Designing a nanobody against a DUF952 domain protein

The surface this nanobody covers is mostly beta strand, with a patch of leucines and isoleucines bordered by charged and polar side chains. It belongs to the target, a DUF952 domain-containing protein from Rhodohalobacter. Every structure and effect described here comes from computer prediction, not from experiment.

Target sequence: MKSDLLFYVVSARKWPSLTIEGHFVPEELKEKGKISLVEPQQVNTYLNEHFSGRKNLFLLIIDITRMEKRPKKQDGHFILEHSIPVDAILDKIRLDSSKEGFFDIQIEQN

Starting nanobody sequence: QVQLQESGGGLVQAGGSLRLSCAASGSIFDIRAYGWYRQAPGKQREFVAISVGDIILYAGSVKGRFTISRDNAKNTVYLQMNSLEPEDTAVYYCNVKGSKGDYWGQGTQVTVSA

Structure prediction before any mutation:
């Protein structure tokens, strides 16, 4: 399945401090030199594997066609080695896990 | 100046249906995303349904029951709400994001009685 949209999850509380001069600069980029982005069909699995029980998250919806350098696919994830222009973020959606600690977002692709 | 106005809310019995409409007072060009959010008393606003690019997202709590759509000719966004439950009671807000702005409606009340 091919999509121009990829996803990233970040704490809503941390979001303001990670946005600098029109770019989103996650701690992962500073610490590891790269950002791992997920495809639409992997979002629920990713959330439940890494963010189980968490609340007050932003799900970032990122249009890779708005970037000069496109991410490269590695190990089932798309990898960026640079910050994300805010203009490439089409929406950021606040998410909380359910009462049971799980995420179950329905995603449809046209 | 663009303004969004929701309509179609009201009181309905559990199991019933409602269709919400969100009409823009002007033209919104280059729409990036549009959707519906809701806020129940004492709770934070939560996403319900969002259309962005070639993807539609629905909150797990409305999975299979709600459908978002748009009529570009009428400059209107819709939320079809089926199999309503008392937990769906909230003020529903329309949101449209375009290249020139982030627009919110004033909200429409939906009340689902047992």
């Amino acid at each position: 399945m091919k999509s121009d949209l990829l996803f990233y999850v970040v704490s809503a509380r941390k979001w303001p401090s990670l946005t600098i001069e029109g770019h989103f600069v996650p701690e992962e980029l500073k610490e590891k030199g790269k950002i791992s982005l997920v495809e639409p069909q992997q979002v629920n699995t990713y959330l439940n594997e890494h963010f189980s029980g968490r609340k007050n998250l932003f799900l970032l919806i990122i249009d890779i066609t708005r970037m000069e350098k496109r991410p490269k696919k590695q190990d089932g994830h798309f990898i960026l080695e640079h910050s994300i222009p805010v203009d490439a973020i089409l929406d950021k959606i606040r998410l909380d896990s359910s009462k049971e600690g799980f995420f179950d977002i329905q995603i449809e692709q046209n | 100046q663009v303004q969004l106005q929701e309509s179609g809310g009201g009181l309905v019995q559990a199991g019933g249906s409602l269709r919400l409409s969100c009409a823009a007072s002007g033209s919104i060009f280059d729409i990036r995303a549009y959707g519906w959010y809701r806020q129940a008393p004492g709770k934070q606003r939560e996403f319900v349904a969002i259309s962005v690019g070639d993807i539609i997202l629905y909150a797990g709590s409305v999975k299979g029951r709600f459908t978002i759509s748009r009529d570009n000719a009428k400059n209107t966004v819709y939320l079809q709400m089926n199999s309503l439950e008392p937990e769906d009671t909230a003020v529903y807000y329309c949101n449209v994001k375009g290249s020139k702005g982030d627009y919110w409606g004033q909200g429409t009340q939906v009340t689902v009685s047992a």

Numbering is sequential along each chain, without an antibody scheme. The binder's CDR2 region runs alongside a target strand, and binder residues 54, 56, 58 and 60 make backbone hydrogen bonds to target Asn110, Glu108, Gln106 and Asp104. Each trial changes the binder and is compared with the running best, initially this starting design.

Problem 1. What is the predicted effect on binding of leucine in place of Asp54 in CDR2?

Solution. Decline, and a large one. Leucine keeps the backbone bond to target Asn110, but binder Gln44, Phe47 and Ile50 lose packing against target Arg94, Leu95 and Ile93. The binder may have shifted, though the local contacts do not show why.

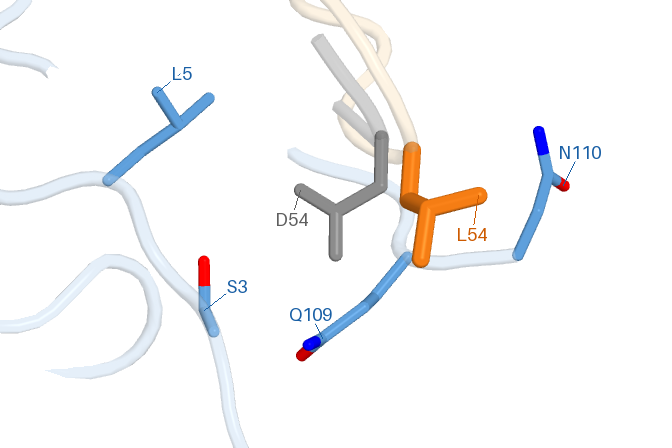
Leucine in place of Asp54 near target Gln109 and Asn110, with the old side chain gray, the new one orange and target residues blue. These views use one predicted model apiece and draw its polar contacts as dashes; the discussion ignores those that don't recur across predictions.

Problem 2. Do proline in place of Ile56, asparagine in place of Tyr58 and arginine in place of CDR3's Lys97 reduce predicted affinity?

Solution. Yes, sharply. Proline keeps the backbone bond to target Glu108, but asparagine loses tyrosine's contact with that residue. Arginine gives up the salt bridge to target Asp91 and sits near the like charge of target Lys92. Any of the three could contribute.

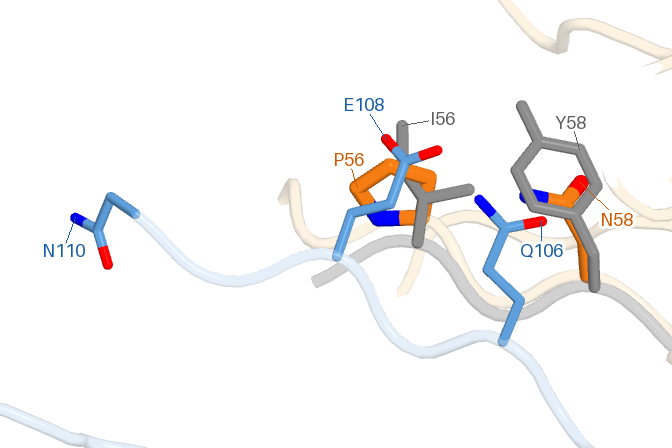
Asparagine in place of Tyr58 and proline in place of Ile56, with target Gln106, Glu108 and Asn110.

Problem 3. With tyrosine in place of Asp54, phenylalanine in place of Ile55 and arginine in place of Ile56, is the binder expected to keep, gain or lose binding?

Solution. Likely to keep it. Both backbone bonds survive. Phenylalanine trades target Phe7 for Ser3 and Ile107, while binder Leu57 loses target Ile61 and Ile105. Gains and losses may cancel, and the starting design remains the running best.

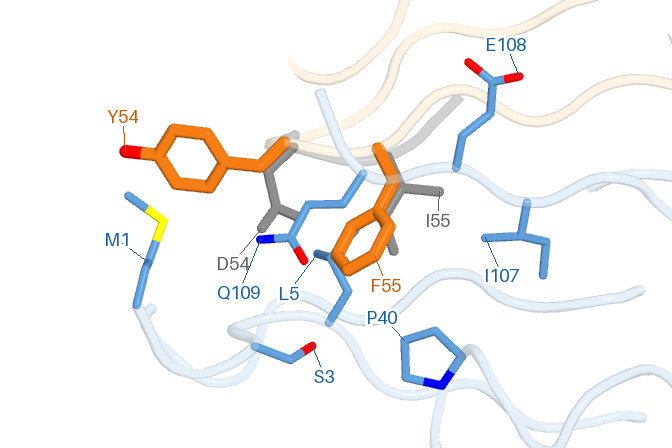
Phenylalanine in place of Ile55 and tyrosine in place of Asp54, with target Leu5, Pro40, Ile107 and Gln109.

Problem 4. Up, down or flat: predicted binding with proline in place of Tyr58?

Solution. Down, steeply. Proline still touches target Gln106 but loses the backbone bond to it, along with the contact with target Glu108. Proline has no amide hydrogen to donate, which probably disrupts the pairing of the strands.

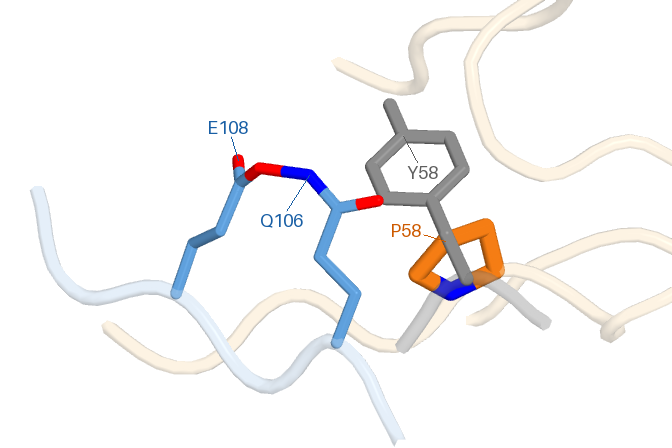
Proline in place of Tyr58, with target Gln106 and Glu108.

Problem 5. Is the version with glutamine in place of CDR1's Arg32, arginine in place of Val52 and serine in place of Asp54 predicted to bind better than the running best?

Solution. No, it is much poorer. Glutamine replaces a like-charge approach to target Arg66 with a hydrogen bond, arginine reaches target Asp4 and Asp63, and serine keeps its backbone bond. However, position 52 leaves target Ile61, and packing against target Ile93, Arg94 and Leu95 is lost. The new polar contacts apparently fail to compensate.

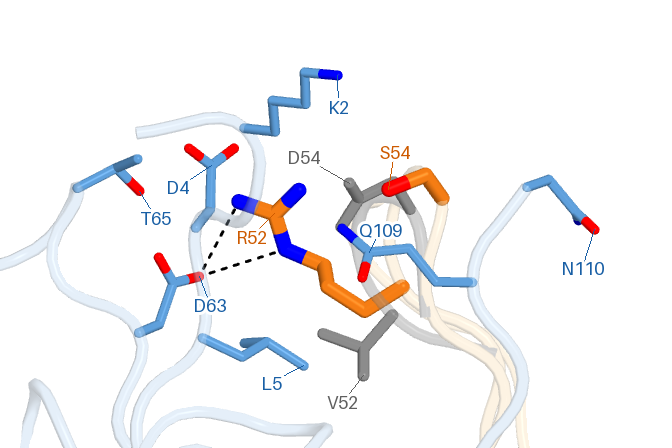
Arginine in place of Val52 and serine in place of Asp54 near target Asp4, Asp63 and Asn110, with the old binder laid onto the new pose.

Problem 6. A quick check on arginine in place of Asp54, valine in place of Tyr58 and glutamine in place of Lys97: predicted gain, loss or wash?

Solution. Loss. The backbone bonds at 54 and 58 hold, but valine misses target Glu108, and glutamine offers target Asp91 a hydrogen bond instead of a salt bridge. Binder Leu57 also loses target Ile61. The cost cannot be assigned to one change.

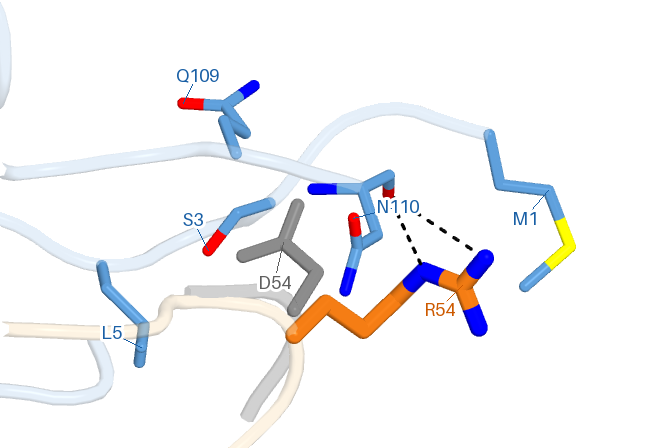
Arginine in place of Asp54, with target Ser3, Gln109 and Asn110.

Problem 7. What verdict describes the modelled effect on binding of isoleucine in place of Val52, arginine in place of Leu57 and glutamate in place of Tyr58?

Solution. Decline, a severe one. The binder cannot be placed reliably, so its new contacts are unknown. Leu57 normally rests among target Ile61, Ile105 and Ile107. Burying a charge there is a plausible cause, though this trial does not isolate it.

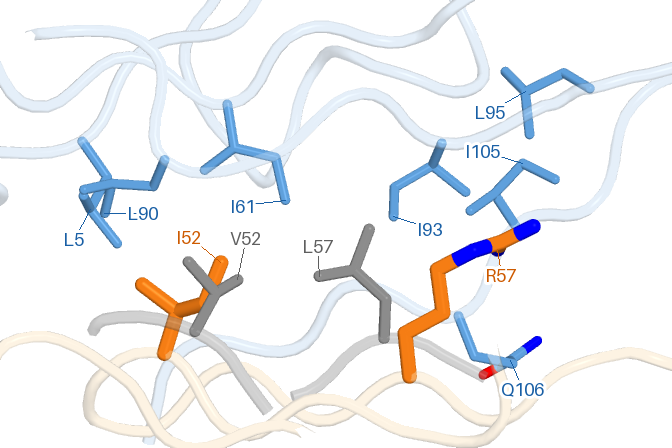
Arginine in place of Leu57 and isoleucine in place of Val52, with target Ile61, Leu90 and Ile105.

Problem 8. Does arginine in place of Val52, on its own, reduce predicted affinity?

Solution. Yes, it does. Arginine forms salt bridges with target Asp4 and Asp63 and a hydrogen bond with Thr65, but abandons valine's contacts with target Ile61 and Leu90. Binder Gln44 also loses target Arg94. A compact hydrophobic side chain seems to suit this position better.

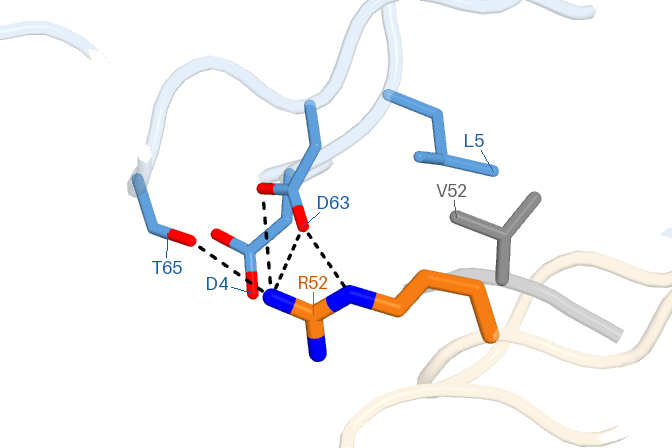
Arginine in place of Val52 near target Asp4, Asp63 and Thr65, with the old binder laid onto the new pose.

Problem 9. With leucine in place of Ile50, proline in place of Ile56 and methionine in place of Leu57, is binding expected to hold, rise or fall?

Solution. Likely to fall a long way. Leucine still meets target Ile93, while methionine exchanges target Ile61 and Ile105 for Phe7. As in trial 2, proline at 56 keeps its own backbone bond while binder Asp54 loses the one to target Asn110. Proline may distort the strand, but it is never tested alone.

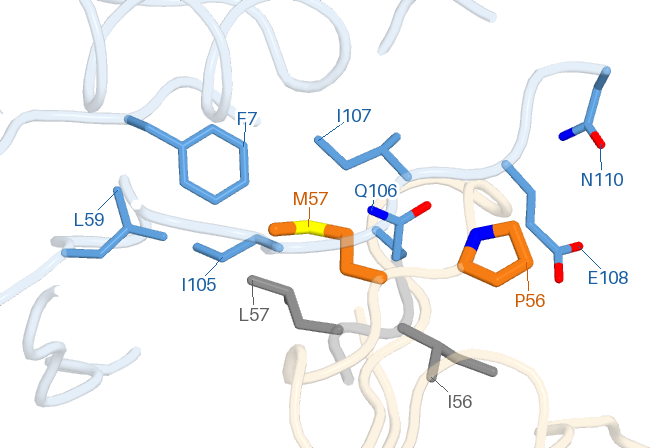
Methionine in place of Leu57 and proline in place of Ile56, with target Phe7, Ile107 and Glu108.

Problem 10. Up, down or flat: computed binding with lysine in place of Gly53 in CDR2?

Solution. Up. Glycine only grazes target Leu5. Lysine lays its carbon chain against target Leu5 and Leu90 and forms salt bridges with target Asp4 and Asp63. Arginine at 52 reaches the same acids, but lysine here leaves valine's packing intact, which probably explains the difference. This design becomes the running best.

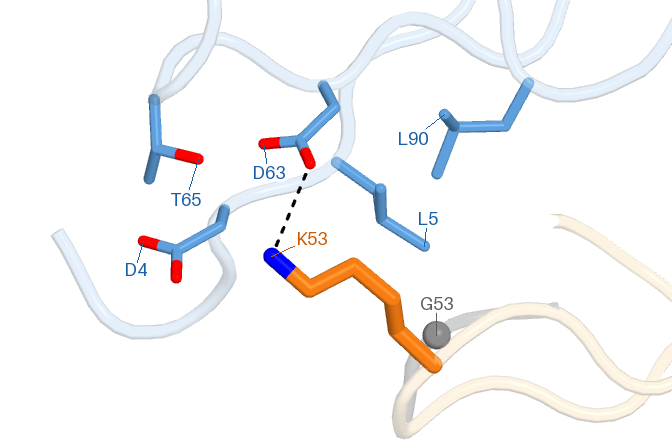
Lysine in place of Gly53, with target Asp4, Leu5, Asp63 and Leu90.

Problem 11. Is the version with leucine in place of Ile55, serine in place of Ile56 and glutamine in place of Lys97 predicted to outdo the running best?

Solution. Yes, it is the better binder. Leucine keeps target Leu5, Phe7 and Pro40 and adds Ile107 and Gln109. Serine adds a hydrogen bond to target Asn110, and glutamine replaces the salt bridge to target Asp91 with a hydrogen bond. Binder Lys53 loses target Asp4. Fuller hydrophobic packing may help, but no change earns the credit alone. All three join Lys53 in the running best.

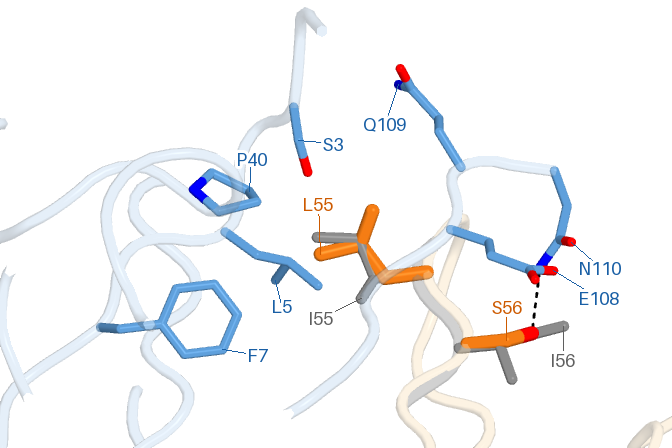
Leucine in place of Ile55 and serine in place of Ile56, with target Leu5, Phe7, Pro40 and Asn110.

Problem 12. Arginine in place of Asp30 in CDR1: predicted gain, loss or wash?

Solution. Wash. Aspartate forms a salt bridge with target Arg66 in the running best, whereas arginine finds no lasting partner. That bridge seems to contribute little. Asp30 stays.

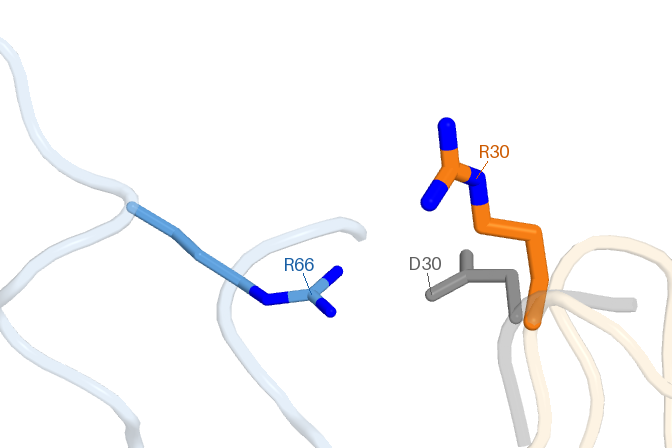
Arginine in place of Asp30, with target Arg66.

Problem 13. What is the predicted effect on binding of alanine in place of Ser56?

Solution. None. Alanine loses the hydrogen bond to target Asn110 but keeps the backbone bond to target Glu108. The hydroxyl therefore looks dispensable and is unlikely to explain trial 11. Ser56 stays.

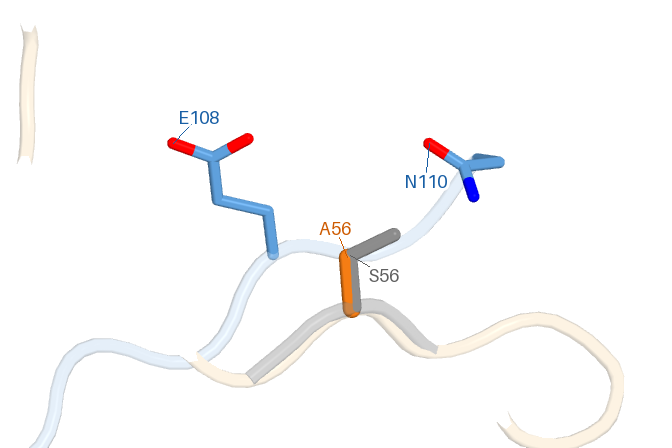
Alanine in place of Ser56, with target Glu108 and Asn110.

Problem 14. Does proline in place of Tyr58 reduce the predicted affinity of the current running best?

Solution. Yes, greatly. The backbone bond disappears again, and proline hardly reaches target Gln106. Binder Asp30, Arg32 and Ala33 lose contacts too, suggesting that the disturbance spreads to CDR1.

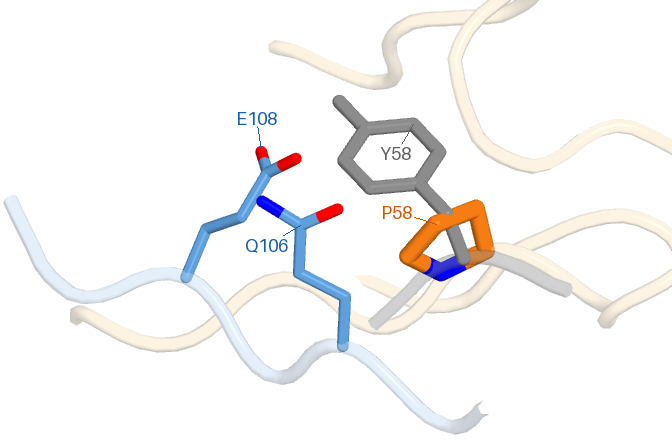
Proline in place of Tyr58, with target Gln106 and Glu108.

Problem 15. With phenylalanine in place of Tyr58, is the binder expected to keep, gain or lose binding?

Solution. Likely to keep it. Phenylalanine preserves the backbone bond to target Gln106 and lies against target Gln106 and Glu108 as tyrosine does. The hydroxyl appears unnecessary. Tyr58 stays.

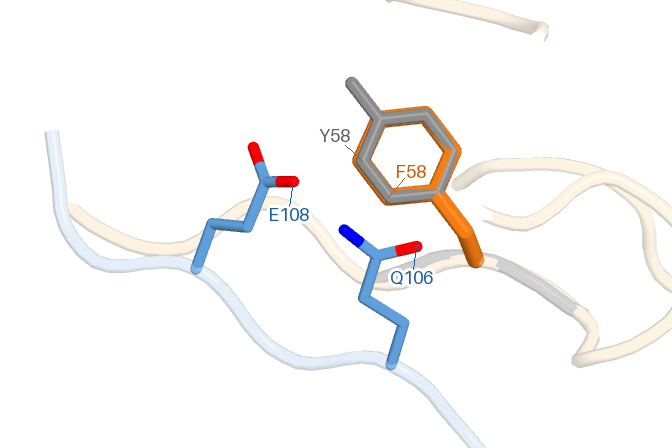
Phenylalanine in place of Tyr58, with target Gln106 and Glu108.

Problem 16. Up, down or flat: predicted binding with tyrosine in place of Arg32, aspartate in place of Ser56 and arginine in place of Leu57?

Solution. Far down, with no trustworthy placement of the binder. As in trial 7, arginine replaces a leucine in the hydrophobic patch, here touching target Phe7, Ile61 and Ile107. That strengthens the suspicion against a charge at 57, although aspartate near target Glu108 could also hurt.

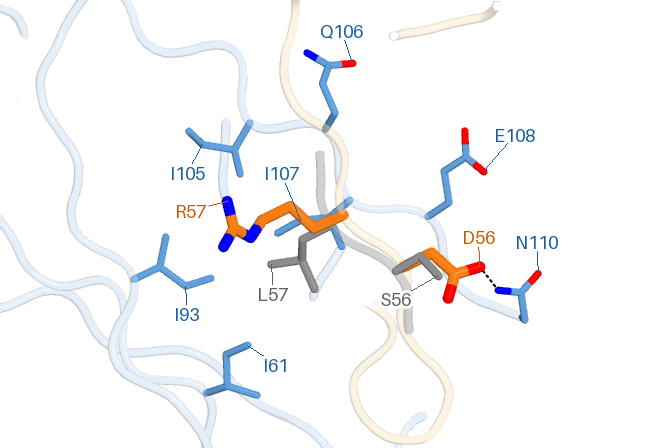
Arginine in place of Leu57 and aspartate in place of Ser56, with target Ile61, Ile107 and Glu108.

Problem 17. Is the version with serine in place of Ala59, at the end of CDR2, predicted to bind better than the running best?

Solution. No, they are on par. Both side chains merely brush target Asp104, so the added hydroxyl seems to have little to do. Ala59 stays.

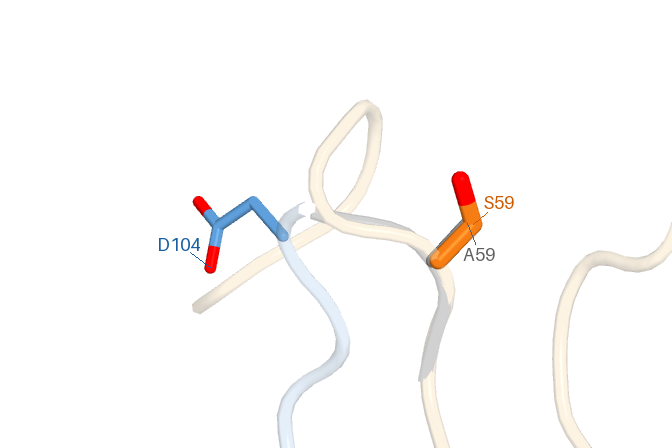
Serine in place of Ala59, with target Asp104.

Problem 18. Leucine in place of Arg32: predicted gain, loss or wash?

Solution. Wash. Leucine keeps the contact with target Leu90 and removes the like charge beside target Arg66. It gives up a salt bridge to target Asp87, and binder Asp30 loses its bridge to Arg66. These effects may offset each other. Arg32 stays.

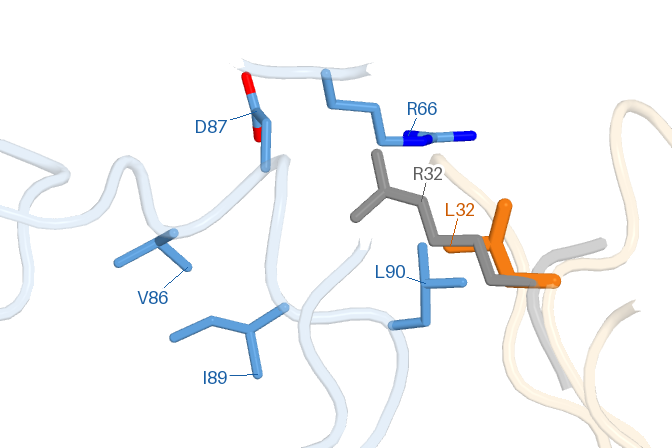
Leucine in place of Arg32, with target Arg66, Asp87 and Leu90.

The best design overall comes from trial 11 and carries Lys53, Leu55, Ser56 and Gln97. It is predicted to bind far better than the start, with a confidently modelled interface.

Final nanobody sequence: QVQLQESGGGLVQAGGSLRLSCAASGSIFDIRAYGWYRQAPGKQREFVAISVKDLSLYAGSVKGRFTISRDNAKNTVYLQMNSLEPEDTAVYYCNVQGSKGDYWGQGTQVTVSA

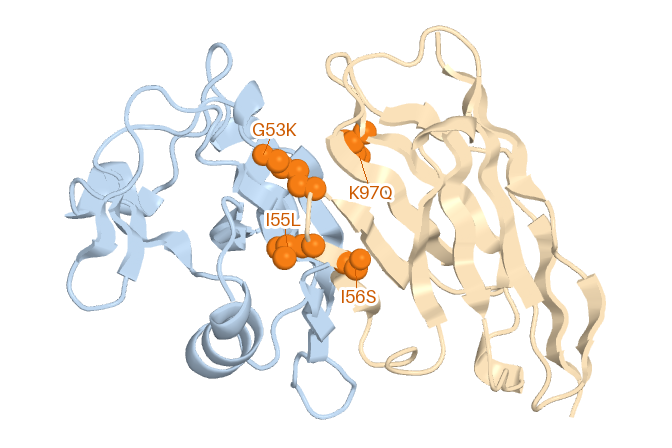
The final complex, with the target pale blue, the binder pale orange and side chains that differ from the start as orange spheres.

For this target, the predictions favor an unbroken backbone pairing of binder positions 54, 56, 58 and 60 with the strand running from target Asp104 to Asn110. They favor hydrophobic side chains on the neighboring patch: valine at 52 against target Ile61 and Leu90, leucine at 55 against Leu5, Phe7 and Pro40, and leucine at 57 against Phe7, Ile61 and Ile107. Binder Phe47 and Ile50 extend this cover over target Ile93. Lysine suits 53, where it reaches target Asp63, and either tyrosine or phenylalanine serves at 58. Binder positions 30, 32 and 59 tolerate the single changes tried, and 56 accepts serine or alanine.

The predictions argue against proline at 58, arginine at 52 and leucine at 54. Proline at 56 and arginine at 57 also look best avoided, although that evidence comes only from combined changes.